# Designing a minibinder against a Micrococcales ankyrin repeat protein

The target is an ankyrin repeat protein from Micrococcales, possibly just one domain of it. Its site is mostly loops, with some helix, and mixes arginines with nonpolar and small polar residues.

Target sequence: MVYPRAYFSAITNEAEFLADYEPSLARWADEDGSTLLMRALRNADPTSRVAIATRLLDDGADAAAATESHVNALHVLLSATAHDFTAEAPLLARLIDEGADINADSGSRWGTPLQTLSRTLKFSDETLGPFYDVLFARPGLDVTTPSSVGRSVTESAQAAIRRRADLLARCHAHTRTHAPR

Starting binder, a 68-residue helical miniprotein: MSEEEKLKEEVLEFLLDEFENFVRRKGPGATIEELRDQVEIQVEQHPEIFEGLLEKAYEEVQRRLASQ

Computed backbone of the complex, before any changes:
């Protein structure tokens, strides 16, 4: 077997992951720059996702890493189709604190991490609130510069006003609070 | 209106906006396959609803362009 079970952190629970995990794997990345941490963030089960990702970060995983296509840990987490937003908010904050670029632009499909999140049709603005709270607490969050999707985060929220009115309001408030004079 | 009908309206509205934005950037010759690629992440959220509405959204964008 070429790959220990720990390389399959996207599909394991915590116990399965730990069965052959060694802390030296925490900084592993594949040829495209996709890290073991990113694989853990793709885990469909939020409980396993948080447990495995937290262990990897504790062991020195590089939260700032990005793939060759500029996808980082924030894009991966925010693209997931299942969440426990309240339980995962500390993980989101930790990824940012440990260097994940909150404004990384991964091309027209992904955009920035917040654009990735805003384009889900599975979660309402109210449900996304705990993640918005984390992201909008960051003065460096850029909601006005157009990304590769051809729009800024603010413009994306405006285009989706029927679904993203709260996001748009937060964008405007952020711009008022953090705009140059 | 049922929950499913509301979701289909939301998906269609999303697709129309995304396709119009893509055509604005790339020009009116965009193919349905290129437009599908732009929303691939979202297709995974509701695969059957998205796939069922892709052609409808594409045709509506083409109709809107033809009326210009």
């Amino acid at each position: 077997m070429v790959y220990p079970r720990a390389y399959f952190s996207a599909i394991t629970n915590e116990a399965e992951f730990l069965a052959d995990y060694e802390p030296s794997l925490a900084r592993w990345a594949d040829e495209d720059g996709s890290t073991l941490l990113m694989r853990a963030l793709r885990n469909a089960d939020p409980t396993s996702r948080v447990a495995i990702a937290t262990r990897l970060l504790d062991d020195g995983a590089d939260a700032a890493a990005a793939t060759e296509s500029h996808v980082n840990a924030l894009h991966v987490l925010l693209s997931a189709t299942a969440h426990d937003f309240t339980a995962e908010a500390p993980l989101l904050a930790r990824l940012i604190d440990e260097g994940a670029d909150i404004n990384a632009d991964s091309g027209s499909r992904w955009g920035t991490p917040l654009q990735t999140l805003s384009r889900t049709l599975k979660f309402s603005d109210e449900t996304l609130g705990p993640f918005y709270d984390v992201l909008f607490a960051r003065p460096g969050l850029d909601v006005t510069t157009p990304s590769s999707v051809g729009r800024s985060v603010t413009e994306s929220a405006q285009a989706a006003i029927r679904r993203r009115a709260d996001l748009l309001a937060r964008c405007h408030a952020h711009t008022r609070t953090h705009a140059p004079r | 209106m049922s929950e499913e009908e509301k979701l289909k309206e939301e998906v269609l509205e999303f697709l129309l906006d995304e396709f119009e934005n893509f055509v604005r950037r790339k020009g009116p010759g965009a193919t349905i396959e290129e437009l599908r690629d732009q929303v691939e992440i979202q297709v995974e959220q509701h695969p059957e609803i998205f796939e069922g509405l892709l052609e409808k959204a594409y045709e509506e964008v083409q109709r809107r362009l033809a009326s210009q």

All structures and outcomes here are unverified predictions from a model, not measurements. Each round changes the current lead, the best design so far, and is compared with it.

## Round 1: H46→F

The binder's loop residue H46 only grazes target L121 and K122. What does phenylalanine do here?

Result: Computed binding goes up, and this becomes the current lead. F46 rests against both residues, probably because a nonpolar ring suits leucine and the hydrocarbon stem of lysine.

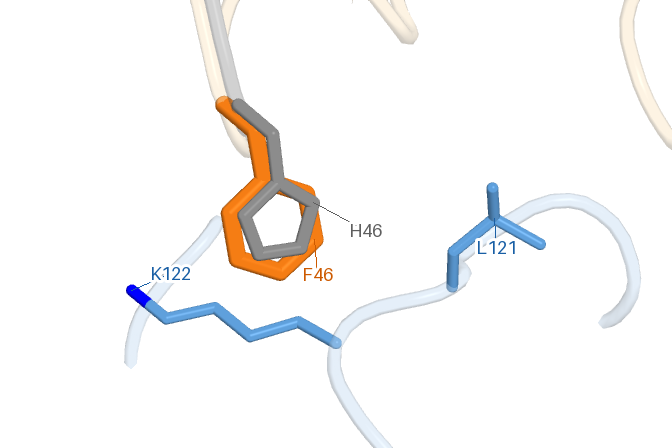
H46→F beside target L121 and K122, with the old side chain gray, the new one orange and target residues blue. The close-ups each come from a single predicted structure, whose polar contacts are dashed; the text goes by what most predictions agree on, which may be fewer bonds.

## Round 2: Q38→H + I41→V

On binder helix 2, Q38 hydrogen-bonds to the side chain and backbone of target S108, while I41 lies against target R109 and W110. How do histidine and valine compare?

Result: The pair scores below the current lead. H38 loses S108 and makes a backbone hydrogen bond to target R119, while V41 keeps isoleucine's partners. The lost S108 bonds may matter, but this round cannot separate the changes.

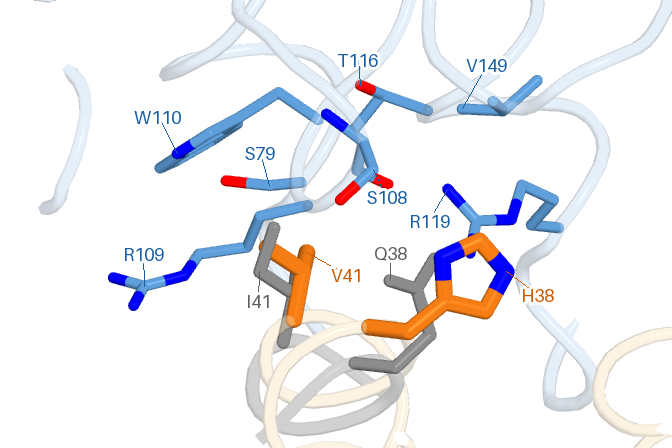
Q38→H + I41→V near target S108, R109, W110 and R119.

## Round 3: Q45→R

Q45, on binder helix 2, touches target T120 and hydrogen-bonds to the backbone of R119, L121 and K122. Can arginine take its place?

Result: Predicted affinity is far lower, and the model cannot place the binder reliably. Glutamine's amide both donates and accepts hydrogen bonds, so the longer, donor-only arginine probably fits this backbone poorly.

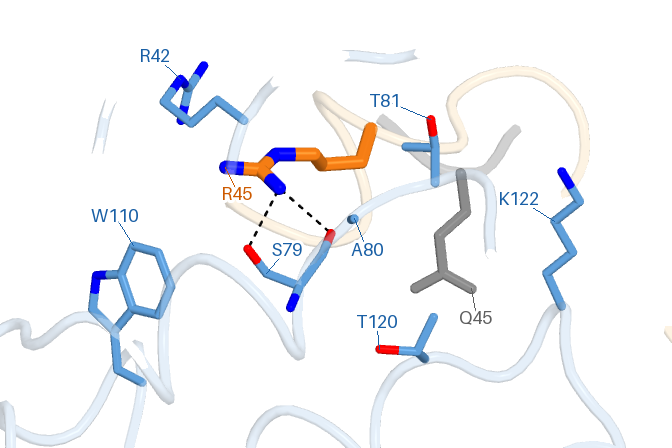
Q45→R near target S79, T81, T120 and K122.

## Round 4: F14→W

F14, on binder helix 1, sits against target R119 and L121. What follows from a larger ring system?

Result: Computed binding is about the same, so F14 stays. W14 keeps both partners. Helix 1 gains contacts with target R162 and R163, while binder Q45 loses bonds to L121 and K122, and these effects may cancel.

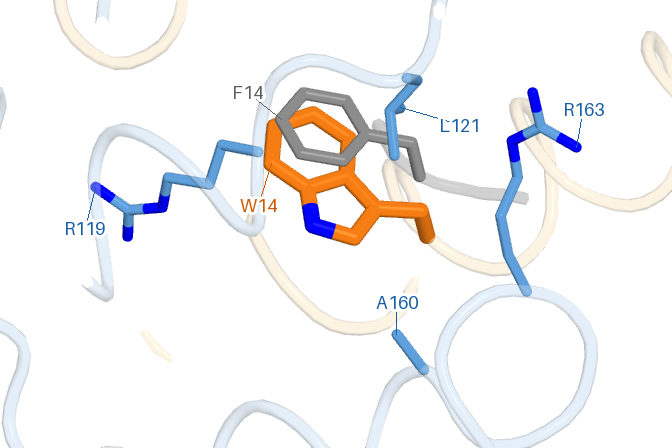
W14 replacing F14 beside target R119, L121 and R163.

## Round 5: Q38→H

Binder Q38 bonds to both the side chain and backbone of target S108. What does histidine do by itself?

Result: The modelled interaction gets weaker. H38 keeps the bond to the S108 backbone and adds a backbone bond to R119, but loses the serine's side chain. A rigid ring may be less able than glutamine to satisfy both parts of S108.

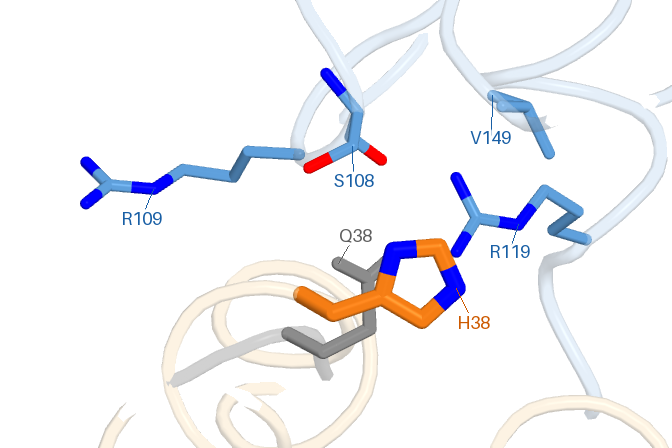
Q38→H near target S108, R109 and R119.

## Round 6: N21→L + Q45→R

N21, on binder helix 1, touches target R151 and hydrogen-bonds to the V149 backbone. Binder Q45 holds the backbone around T120. What if both are replaced?

Result: This design scores far below the current lead. L21 keeps only R151, and R45 turns away to target S79 and T81. Round 3 suggests that the arginine could be enough to explain the drop.

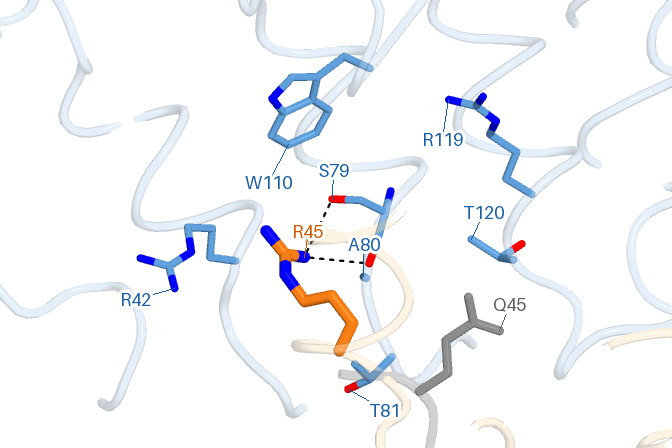
Q45→R, one of this round's changes, near target S79, T81 and T120.

## Round 7: D17→Y

D17, on binder helix 1, forms a salt bridge with target R151. How does tyrosine fare?

Result: Computed binding goes down sharply, and no dependable bound arrangement emerges. Tyrosine removes the complementary charge and adds bulk, and either may contribute.

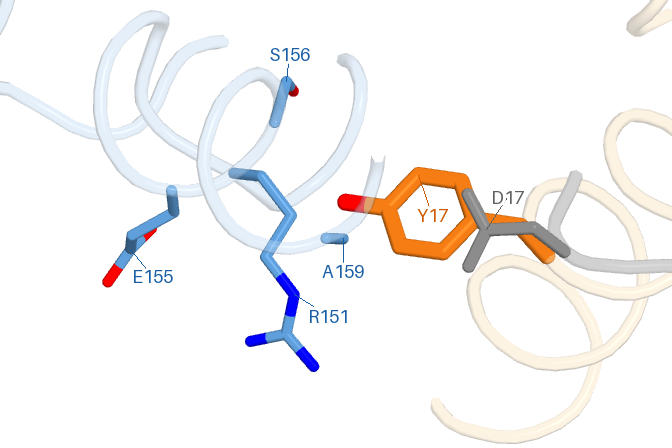
D17→Y near target R151, E155 and A159.

## Round 8: D17→S

Can a small polar serine stand in for binder D17 in its pairing with target R151?

Result: Predicted affinity is lower, though the loss is milder than with tyrosine. S17 hydrogen-bonds to R151, but a neutral hydroxyl probably holds arginine less well than a carboxylate does.

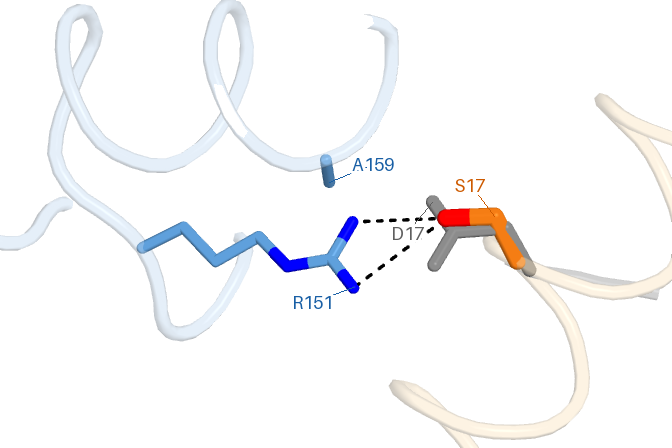
D17→S beside target R151 and A159.

## Round 9: D17→S + Q45→R

Binder D17 pairs with target R151, and Q45 bonds to the backbone around T120. What do serine and arginine do together?

Result: The modelled interaction gets weaker. S17 hydrogen-bonds to R151, and R45 again moves to S79 and T81. The drop is smaller than for Q45→R alone, which the contacts do not clearly explain.

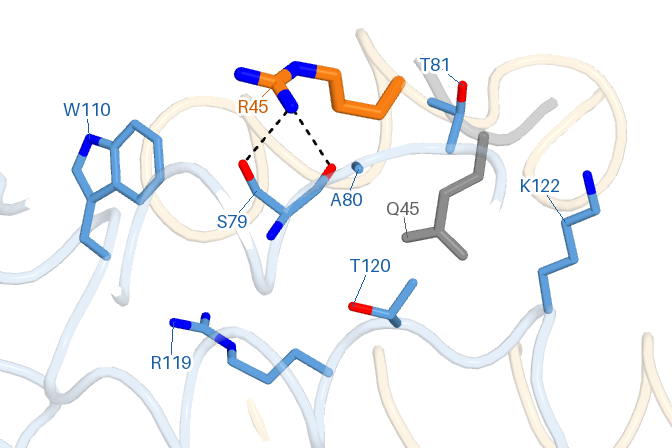
The Q45→R change of this pair, near target S79, T81 and T120.

## Round 10: F14→Y

Binder F14 lies against target R119 and L121. What does adding a hydroxyl to its ring do?

Result: Predicted affinity is much lower, and the binder's placement becomes uncertain. Since the larger tryptophan is tolerated, size alone is an unlikely cause. The hydroxyl may be buried without a partner.

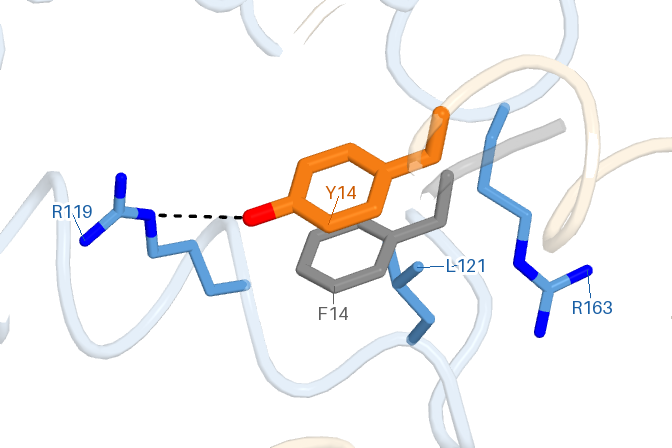
F14→Y near target R119, L121 and R163.

## Round 11: I41→M

Binder I41 contacts target R109 and W110. How does flexible methionine compare?

Result: It scores below the current lead. M41 touches W110 but not R109, and binder Q42 loses contact with R119. Isoleucine's branched shape may fill this space better.

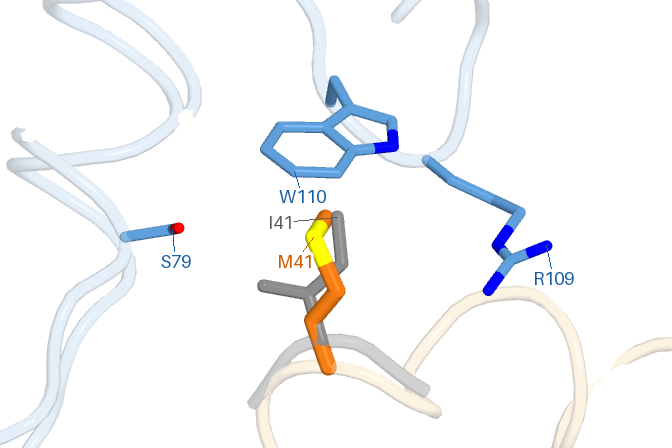
I41→M beside target R109 and W110.

## Round 12: K8→R + N21→L

K8, on binder helix 1, has no lasting target contact. N21 touches target R151 and bonds to the V149 backbone. How does this pair fare?

Result: The modelled interaction gets stronger, and both changes enter the current lead. R8 also lacks a lasting contact, L21 keeps R151 but gives up V149, and binder E10 gains contact with R163. Leucine may suit the helix and arginine's hydrocarbon stem, but neither change is tested alone.

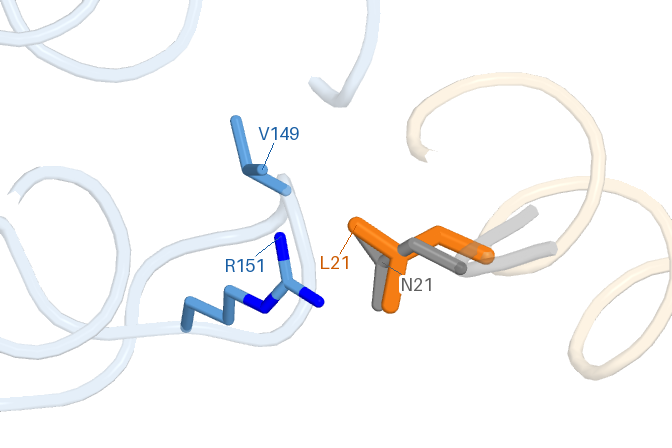
N21→L, one of this round's changes, beside target V149 and R151.

## Round 13: E40→S

E40, on binder helix 2, makes a salt bridge with target R109. What happens with serine?

Result: Predicted affinity is higher, and S40 joins the current lead. It only brushes R109, so the contacts do not explain the gain. An exposed salt bridge can be worth little, because water competes for both charges.

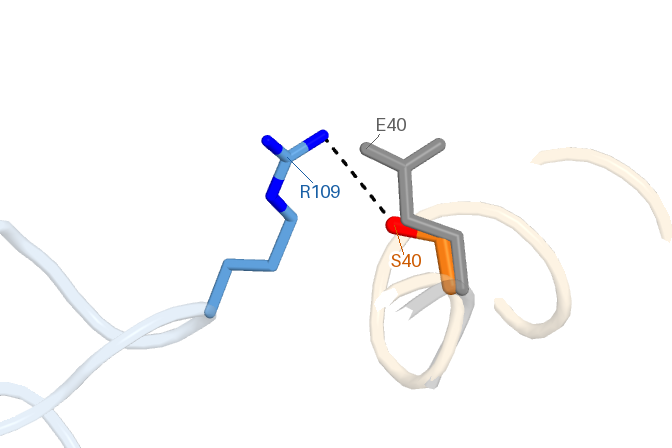
E40→S beside target R109.

## Round 14: E10→Y + F50→K

E10, on binder helix 1, lightly touches target L121 and R163, while F50, on helix 3, rests against L121. What do tyrosine and lysine do?

Result: Computed binding goes down. Y10 settles against L121 and R163, but K50 makes no lasting contact, and binder Q45 loses bonds to R119 and K122. Losing F50's nonpolar contact is a plausible cause, though neither change is isolated.

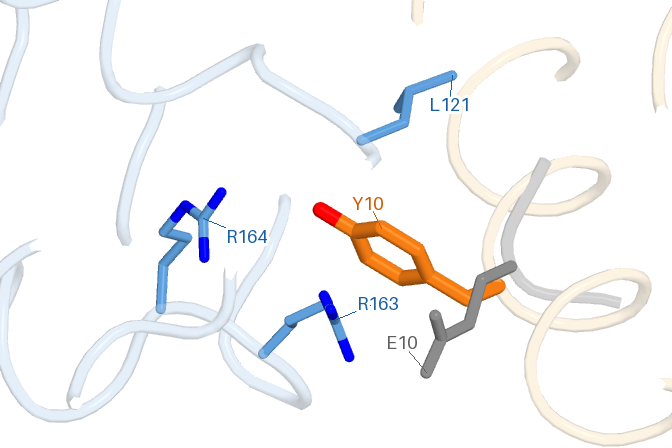
The E10→Y change of this pair, near target L121, R163 and R164.

## Round 15: K6→E + D37→R

K6, on binder helix 1, makes no sustained target contact. D37, on helix 2, now forms a salt bridge with target R109. What if both charges are reversed?

Result: The pair scores above the current lead and is kept. E6 has no sustained contact either, and R37 makes a backbone hydrogen bond with R109. E6 might offer long-range attraction to the site's arginines, but neither change can be credited separately.

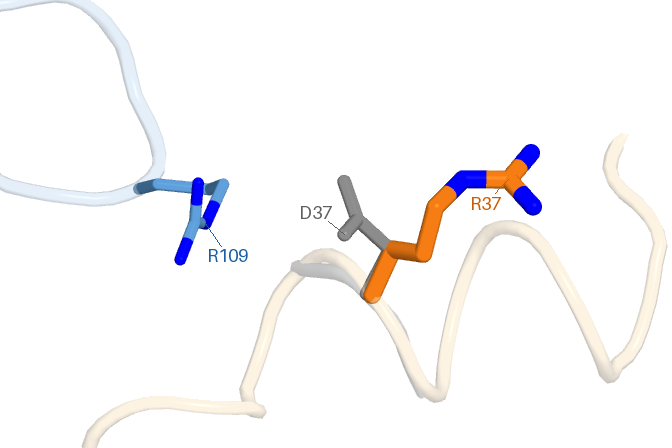
D37→R, one of this round's changes, beside target R109.

## The final design

The best design comes from round 15 and carries K6→E + K8→R + N21→L + D37→R + E40→S + H46→F. Its predicted affinity is far higher than the starting binder's, and its interface is modelled with confidence.

Final sequence: MSEEEELREEVLEFLLDEFELFVRRKGPGATIEELRRQVSIQVEQFPEIFEGLLEKAYEEVQRRLASQ

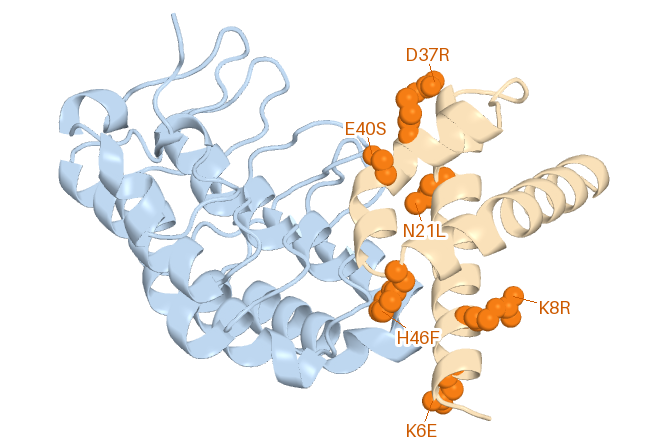
The final complex, with the target pale blue, the binder pale orange and side chains that differ from the start as orange spheres.

## What this target wants from a binder

The predictions favor nonpolar rings around target L121, supplied by binder F14, F46 and F50. Position 14 tolerates tryptophan but not tyrosine. Against target R109 and W110, isoleucine at binder position 41 is preferred to methionine.

They also favor glutamine at binder positions 38 and 45, bonding respectively to target S108 and to the backbone of R119, L121 and K122. Histidine at 38 and arginine at 45 are best avoided.

Charge pairing depends on position. Binder D17 opposite target R151 is favored over serine and especially tyrosine, with L21 resting against the same arginine. Binder E13 and E18 pair with target R162 and R119, though neither is varied here. Target R109 appears not to need an acidic partner: in the final model, binder R37 and S40 meet it through hydrogen bonds.